Interviewer: What is the target, and where does the binder sit?

Designer: It is a short-chain dehydrogenase. A 73-residue minibinder covers a site of helices and loops, largely hydrophobic with some charged residues. Every structure and outcome here is a computed prediction, with no binding measured.

Interviewer: The target sequence is: MTTSRWTPALLPSLTGKTFVVTGGNAGLGYWAGEFLARRGASVVIAARNRDRAHRAISSIHTRAPRADVRFTELDLADLGSVQTAAEALSNDPIDGLILNAGVLGQSKRSTTKDGFELMFGTNVLGHFALTAQLAPTLLATPGSRVVSLGSIAHRFFELDLDDLQSDDYSSFRTYARSKLAVMLLGFELDRRLQKAEHGTRSIVAHPGFALDGLSAARPDIGSKRSPALVRTGLGAFAQGKDAGALPIVRAAADPLAQGGEYWGPDGWEQLSGNPAVVYARTRSRDIRTASALWNIAETRTGTPFVI

The starting binder is: GMDDMLDWMEKVYKKILGDNDEIDDLIDQMRDHDKMTKKELKKLGDKFKKKFKTKLNIKFGDDVDVDVFSFFL

Modelled complex:
């Protein structure tokens, strides 16, 4: 007999705690926000599209009518937008910063407003700059956490420190490298936090193989549930984005989670299963690469990350 | 690298769909990636993505909307 499956109901009350979720209007970010709000948390959806965020807030209120769920505009592909969002968010304590937003599937190389390759600029540099500017608030919040989203993709390609912005562009390789970079910086942040003896932790999580169609229906955000036959067939190998959010939620809010951990599904090839501490490839923990990447991120964003 | 990704994709796709000659052939062609241009490899990848979705629709129904990138969120 397998052990009982973990659910968000096992979390302690999160009343009085505030979580910022980048890309919290859809998919994994939506589910993380809903689960946290249903445990009593205040949730800030930091995202580009106000109308989509409003629909996500309305959807959460259907299940948690009294929850404090708010919107802050954030475009991670625009460092000016990151600065404005960080200023707005710095007025209150942040118990968890969930760096969930991401760009993938770009067939052609394009650049952000600041001249960075789109996936590296958004997934890596935008989140680095946001976190760096929120660091004073995070460090002042006892027990606060930063959760970065990794990916199974981190397994397949090493970083090229001489081409972080993918002048030699390949859609999947560029994405995979951006997620490896996210993980390297997430683990490095925790090492720096521990060295400086701060109480804040940095944790990495990934959703496994998570599909909208296997999720519970959320019509307000445009999420339809697939037919039962499809769900039964794919459920052996995949999970819904509600289940895929569970490693993220555990990393952000479970008292058992510790800095420097990698949370993900515990099943075959980490595609689905119970949210647990799982193996991250050693390339994601390489201190020399992470230190070099940190210095490059500070330089490229013009944002010192003071700890 | 690319070969590690192809090995993993083959393992996973066979677990989901079982053996399939068309998918096997596309993966085998992609194993020659060192002998082709980036444009040629992208075309093979796009063919794989399309065929994988088609085979999922046949096995699990026409309403399956699975993006290959879903493995790697």
């Amino acid at each position: 007999m397998t052990t009982s499956r973990w659910t968000p109901a096992l979390l302690p009350s999160l009343t009085g705690k505030t979580f910022v979720v980048t890309g919290g209007n859809a998919g994994l970010g939506y589910w993380a926000g809903e689960f946290l709000a249903r445990r009593g948390a205040s949730v800030v959806i930091a995202a580009r599209n106000r109308d989509r965020a409003h629909r996500a807030i309305s959807s959460i209120h259907t299940r948690a009518p009294r929850a404090d769920v708010r919107f802050t505009e954030l475009d991670l592909a625009d460092l000016g937008s990151v600065q404005t969002a960080a200023e707005a968010l710095s007025n209150d304590p942040i118990d968890g910063l969930i760096l969930n937003a991401g760009v993938l599937g770009q067939s052609k190389r394009s650049t952000t407003k600041d001249g960075f390759e789109l996936m590296f600029g958004t997934n890596v540099l935008g989140h680095f700059a946001l976190t760096a500017q929120l660091a004073p608030t995070l460090l002042a919040t006892p027990g606060s956490r930063v959760v970065s989203l990794g990916s199974i993709a981190h397994r397949f390609f090493e970083l090229d420190l001489d081409d972080l912005q993918s002048d030699d562009y390949s859609s999947f390789r560029t994405y995979a490298r951006s997620k490896l970079a996210v993980m390297l910086l997430g683990f490095e942040l925790d090492r720096r936090l521990q060295k400086a003896e701060h109480g804040t932790r940095s944790i990495v999580a990934h959703p496994g193989f998570a599909l909208d169609g296997l999720s519970a229906a959320r019509p307000d955000i445009g999420s339809k549930r697939s037919p039962a036959l499809v769900r039964t067939g794919l459920g052996a190998f995949a999970q819904g984005k509600d289940a895929g959010a569970l490693p993220i939620v555990r990393a952000a809010a479970d008292p058992l989670a510790q800095g420097g951990e990698y949370w993900g599904p515990d099943g075959w090839e980490q595609l689905s299963g119970n949210p647990a501490v799982v193996y991250a490839r050693t390339r994601s923990r390489d201190i020399r690469t992470a230190s070099a990447l940190w210095n490059i991120a500070e330089t490229r964003t013009g944002t010192p990350f003071v700890i | 690298g690319m070969d590690d990704m192809l090995d993993w994709m083959e393992k996973v796709y066979k677990k989901i769909l079982g053996d399939n000659d068309e998918i096997d052939d596309l993966i085998d062609q992609m194993r020659d990636h060192d002998k082709m241009t980036k444009k040629e490899l992208k075309k093979l990848g796009d063919k794989f993505k399309k065929k994988f979705k088609t085979k999922l629709n046949i096995k699990f129904g026409d309403d399956v909307d699975v993006d290959v990138f879903s493995f790697f969120l």

How do they meet?

Designer: The binder's first helix lies against target F156, F237 and W268, its third reaches D168 and L234, and its fourth meets F172 and F209. Mutations are always in the binder, and residues numbered above 73 are always the target's.

Interviewer: With that as the baseline, how does the candidate F60S/F69W/L73I fare?

Designer: It ranks about level, so the baseline stays. The pose shifts: S60 gives up G233 and L234, while W69 and I73 settle on F209. Binder I16 and L56 pick up L234, which may compensate.

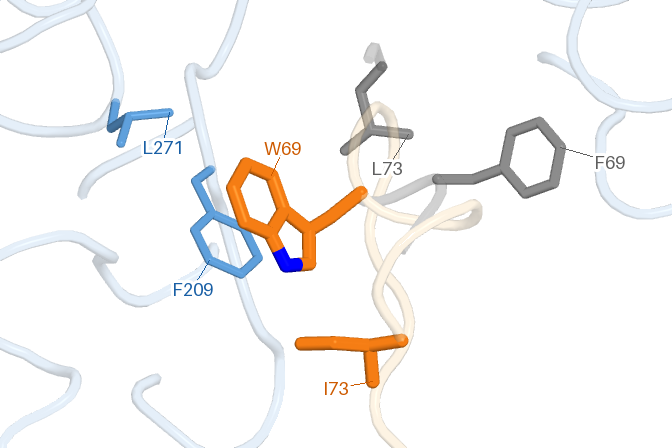
L73I and F69W near target F209 and L271, with the old binder overlaid on the new pose, old side chains gray, new ones orange and target residues blue. Throughout, dashed lines are the polar contacts of just the one model drawn; the text goes by what most predictions agree on, which may be fewer bonds.

Interviewer: What about K15R/L73Q?

Designer: Predicted affinity increases, and this becomes the baseline. R15 keeps lysine's contacts with F237 and W268. Where L73 only grazed the target, Q73 hydrogen-bonds to K241. An amide plausibly suits that charged neighbor, but either mutation could be responsible.

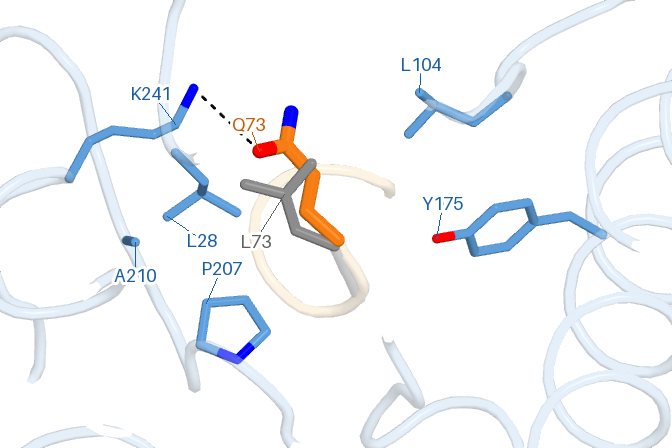
L73Q among target L28, Y175 and K241.

Interviewer: And R15E/K38H?

Designer: That candidate ranks far lower. H38 loses lysine's salt bridge to D168 and its hydrogen bond to the Y169 backbone. E15 still meets F237 and W268, though aromatic faces generally prefer a positive neighbor. Both mutations may contribute.

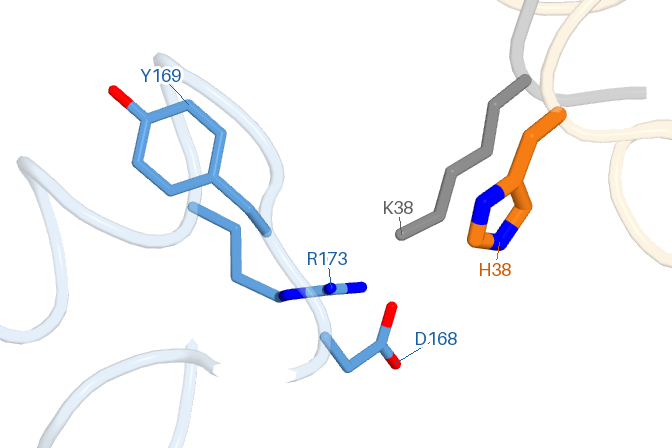
K38H beside target D168, Y169 and R173.

Interviewer: What does T54I/F72L do?

Designer: Predicted affinity decreases. F72 nestles among I152, A153, F156 and F172, with backbone hydrogen bonds to S151 and Y175; leucine retains only F172. Position 54 makes no lasting contact either way, so losing the ring is the likelier cause.

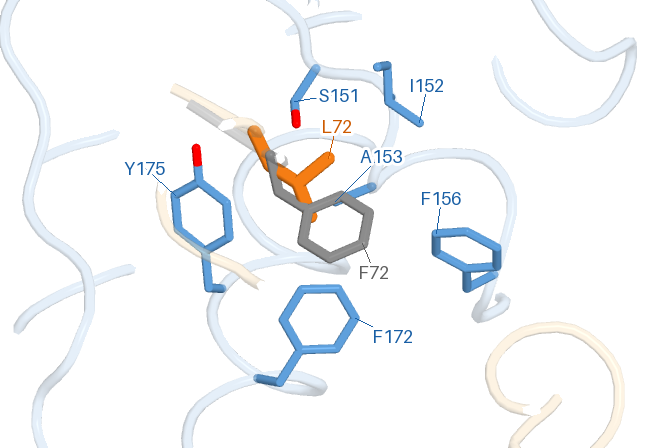
F72L among target I152, A153, F156 and F172.

Interviewer: How about D4H/R15Y?

Designer: It ranks much lower, although H4 gains contact with R155 and F156, including a hydrogen bond to the R155 backbone. Y15 touches the same residues as arginine. The contacts don't explain this; the lost positive charge might.

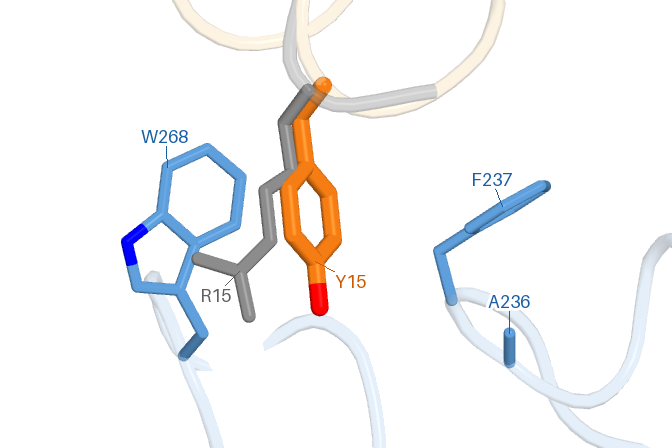
R15Y beside target F237 and W268.

Interviewer: And W8Y/F69L?

Designer: Predicted affinity decreases sharply. Y8 keeps I152 and F156 but loses L271 and tryptophan's hydrogen bond to E269. L69 holds only L104, where phenylalanine also reached G105, F172 and Y175. Both smaller side chains seem to span their sites less fully.

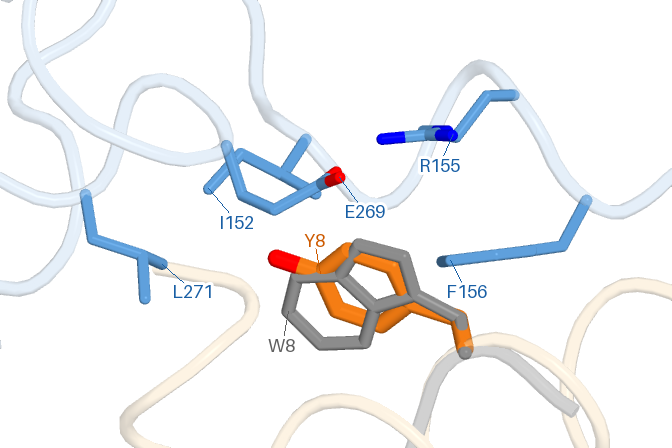
W8Y among target I152, F156, E269 and L271.

Interviewer: Where does M2W/F72Y land?

Designer: Lower than the baseline. W2 rests on F157, which methionine hardly reached, but Y72 loses I152 and the bond to Y175, and binder Q73 releases K241. The added hydroxyl may fit poorly in this mostly nonpolar pocket.

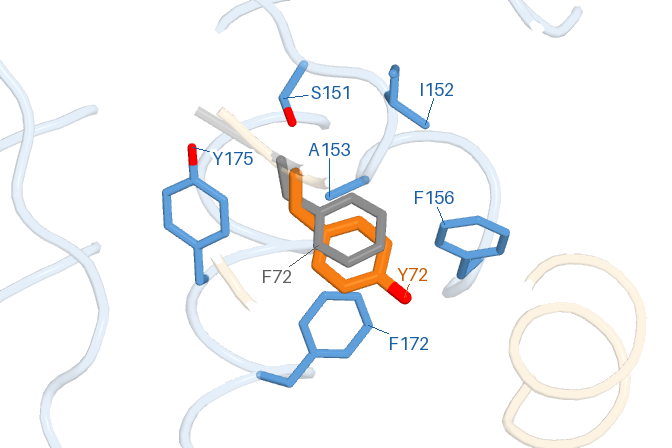
F72Y among target S151, I152, F172 and Y175.

Interviewer: What happens with M2F/F71Y?

Designer: The candidate ranks far lower. F2 gains F157 and Y71 stays on F209, but binder F69 loses L104 and G105, and binder V64 loses L234. The cost may come from these indirect disturbances.

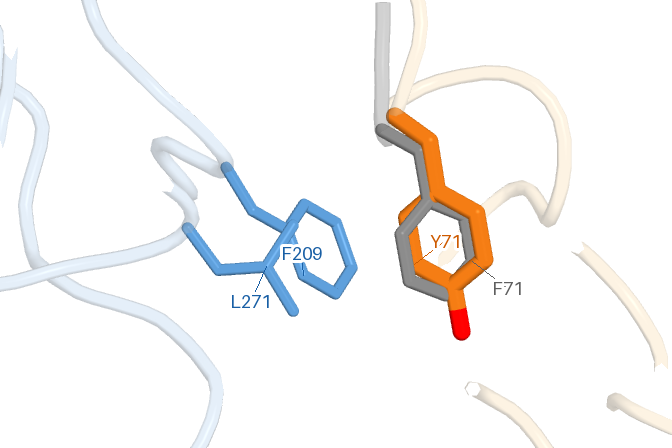
F71Y near target F209 and L271.

Interviewer: And with R15W/F60M?

Designer: There is a large decrease in predicted affinity. R15 lay against F237 and W268, and F60 against G233 and L234. The new complex cannot be placed reliably, so its contacts offer no explanation.

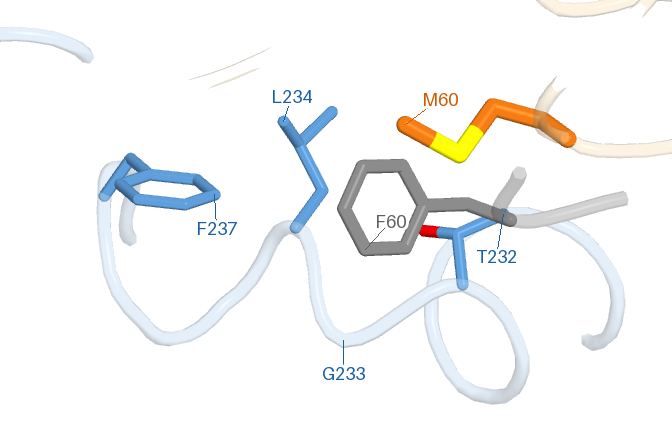
F60M near target G233, L234 and F237.

Interviewer: How does K38N/F72V compare?

Designer: It ranks lower. N38 keeps the bond to Y169 but trades the D168 salt bridge for a hydrogen bond. V72 loses F156 and the bond to Y175, suggesting that valine underfills the pocket, though the two effects aren't separated.

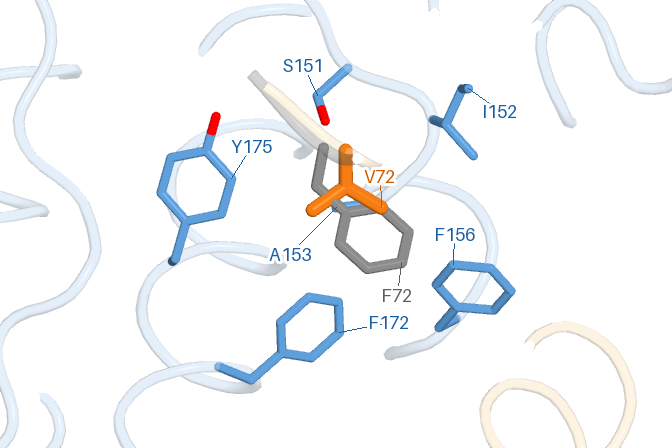
F72V among target A153, F156, F172 and Y175.

Interviewer: What about K11R/F71Y?

Designer: Predicted affinity decreases steeply. R11 preserves the salt bridge to E269 but approaches the similarly charged R155. Y71 leaves F209 for L104, F172 and Y175, while binder W8 loses L271 and its bond to E269. Repulsion and rearrangement could both matter.

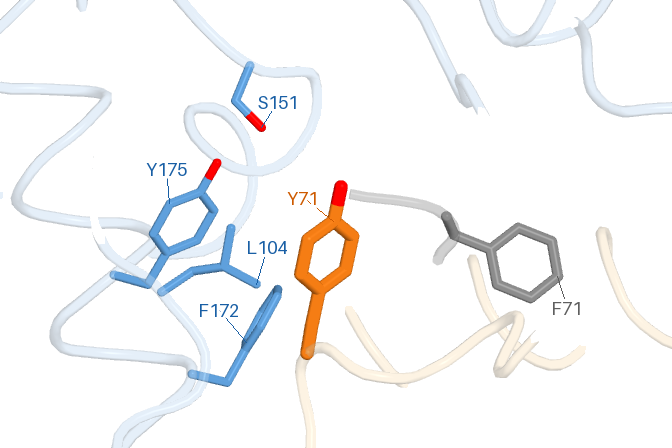
F71Y near target L104, F172 and Y175, with the old binder overlaid on the new pose.

Interviewer: And M5F/R15L/Q73I?

Designer: This ranks much lower. F5 and L15 keep their predecessors' partners, but nonpolar I73 cannot make glutamine's bond to K241. Binder W8, K11 and V12 also lose contacts with E269 or W268, suggesting a less well seated first helix.

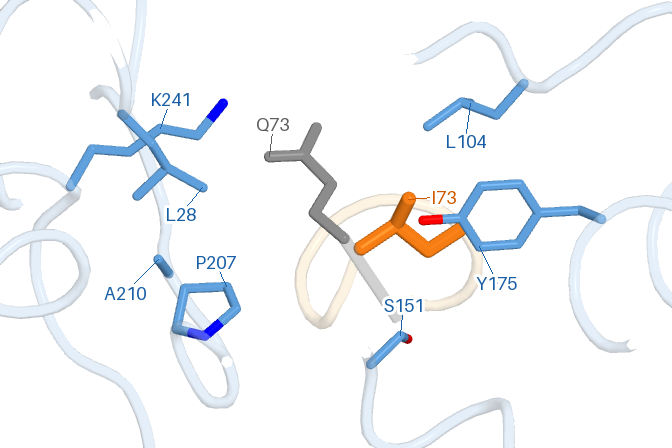
Q73I among target S151, Y175 and K241.

Interviewer: What comes of F60L/F71W/F72Q?

Designer: A large decrease in predicted affinity. L60 keeps G233 but drops L234, and W71 remains on F209. Q72 abandons phenylalanine's pocket for L104, perhaps because an amide matches the hydrophobic lining poorly.

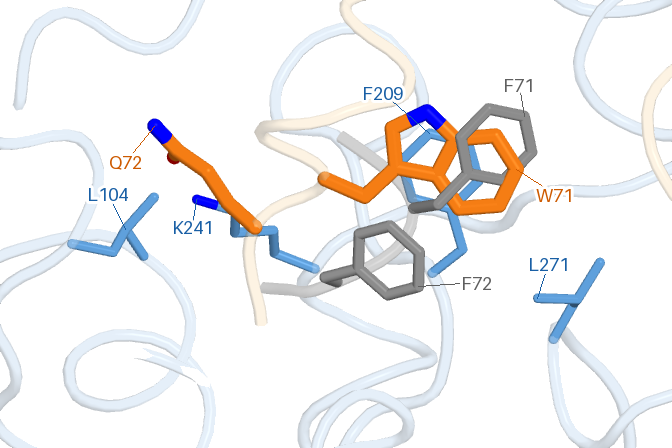
F72Q and F71W near target L104 and F209, with the old binder overlaid on the new pose.

Interviewer: How does M2I/S70D/F71L fare?

Designer: It ranks higher and becomes the baseline. I2 sits against F157, which methionine only brushed. D70 adds L211 to serine's contact with F209, and L71 holds F209 without a ring. Binder F69 loses Y175, but the added packing may outweigh that. No single mutation can be credited.

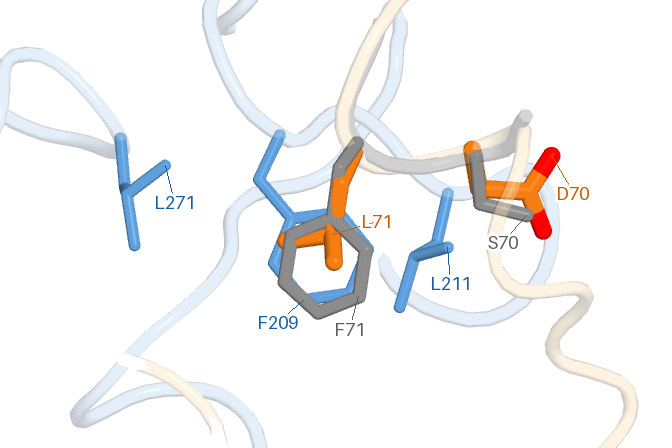
S70D and F71L beside target F209, L211 and L271.

Interviewer: And I2T/F72Q?

Designer: Predicted affinity decreases greatly. T2 scarcely reaches F157, Q72 exchanges the pocket contacts for P207, and binder D70 loses F209 and L211. Both mutations put polar groups where nonpolar ones were packed, a plausible cause.

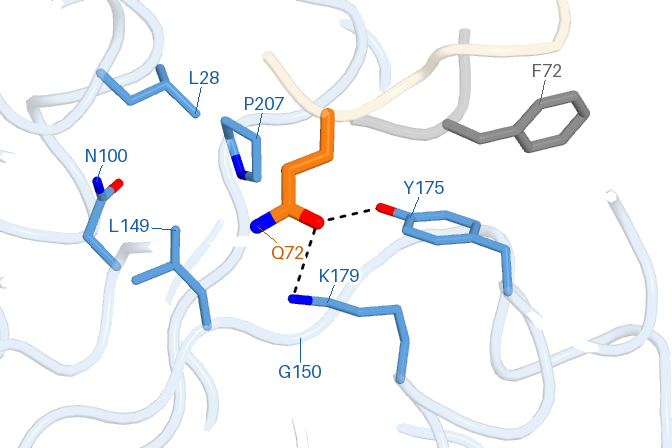
F72Q near target Y175 and P207, with the old binder overlaid on the new pose.

Interviewer: What about M5E/D70M/Q73E?

Designer: It ranks far lower. The pose shifts, M70 loses aspartate's hold on F209 and L211, and position 73 moves from target L28 to a hydrogen bond with S171. E5 keeps methionine's partners, F156 and F172, but a charge between those rings is probably costly.

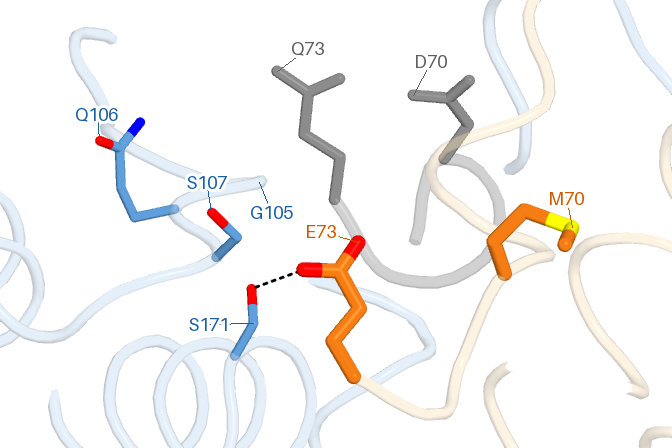
Q73E and D70M near target S107 and S171, with the old binder overlaid on the new pose.

Interviewer: Which design is best overall?

Designer: The one carrying M2I/K15R/S70D/F71L/L73Q, which ranks far higher than the start and has a confidently predicted interface. Its sequence is: GIDDMLDWMEKVYKRILGDNDEIDDLIDQMRDHDKMTKKELKKLGDKFKKKFKTKLNIKFGDDVDVDVFDLFQ

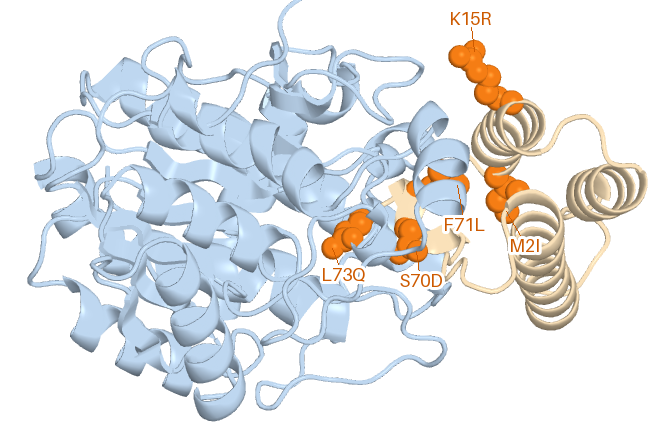
The whole final complex, with the target pale blue, the binder pale orange and the side chains that differ from the start as orange spheres.

Interviewer: So what does this target want from a binder?

Designer: Mutations come in groups here, so individual preferences are inferred. The predictions favor phenylalanine at binder position 72, filling the pocket of I152, A153, F156 and F172; every candidate replacing it ranks lower. They favor W8 reaching both F156 and E269, nonpolar I2 and M5 against the target's phenylalanines, and positive side chains at 11, 15 and 38: lysine by E269, arginine by F237 and W268, and lysine by D168.

D70 and L71 suit the surface around F209. Q73 accompanies a gain, although it ends up against target L28 without its bond to K241. F60 and F69 supply hydrophobic packing, but one shifted pose does about as well without them. The predictions disfavor candidates that remove the positive charge at 15 or 38, put tyrosine at 71, or bring polar side chains into the hydrophobic contacts at 2, 5 and 72.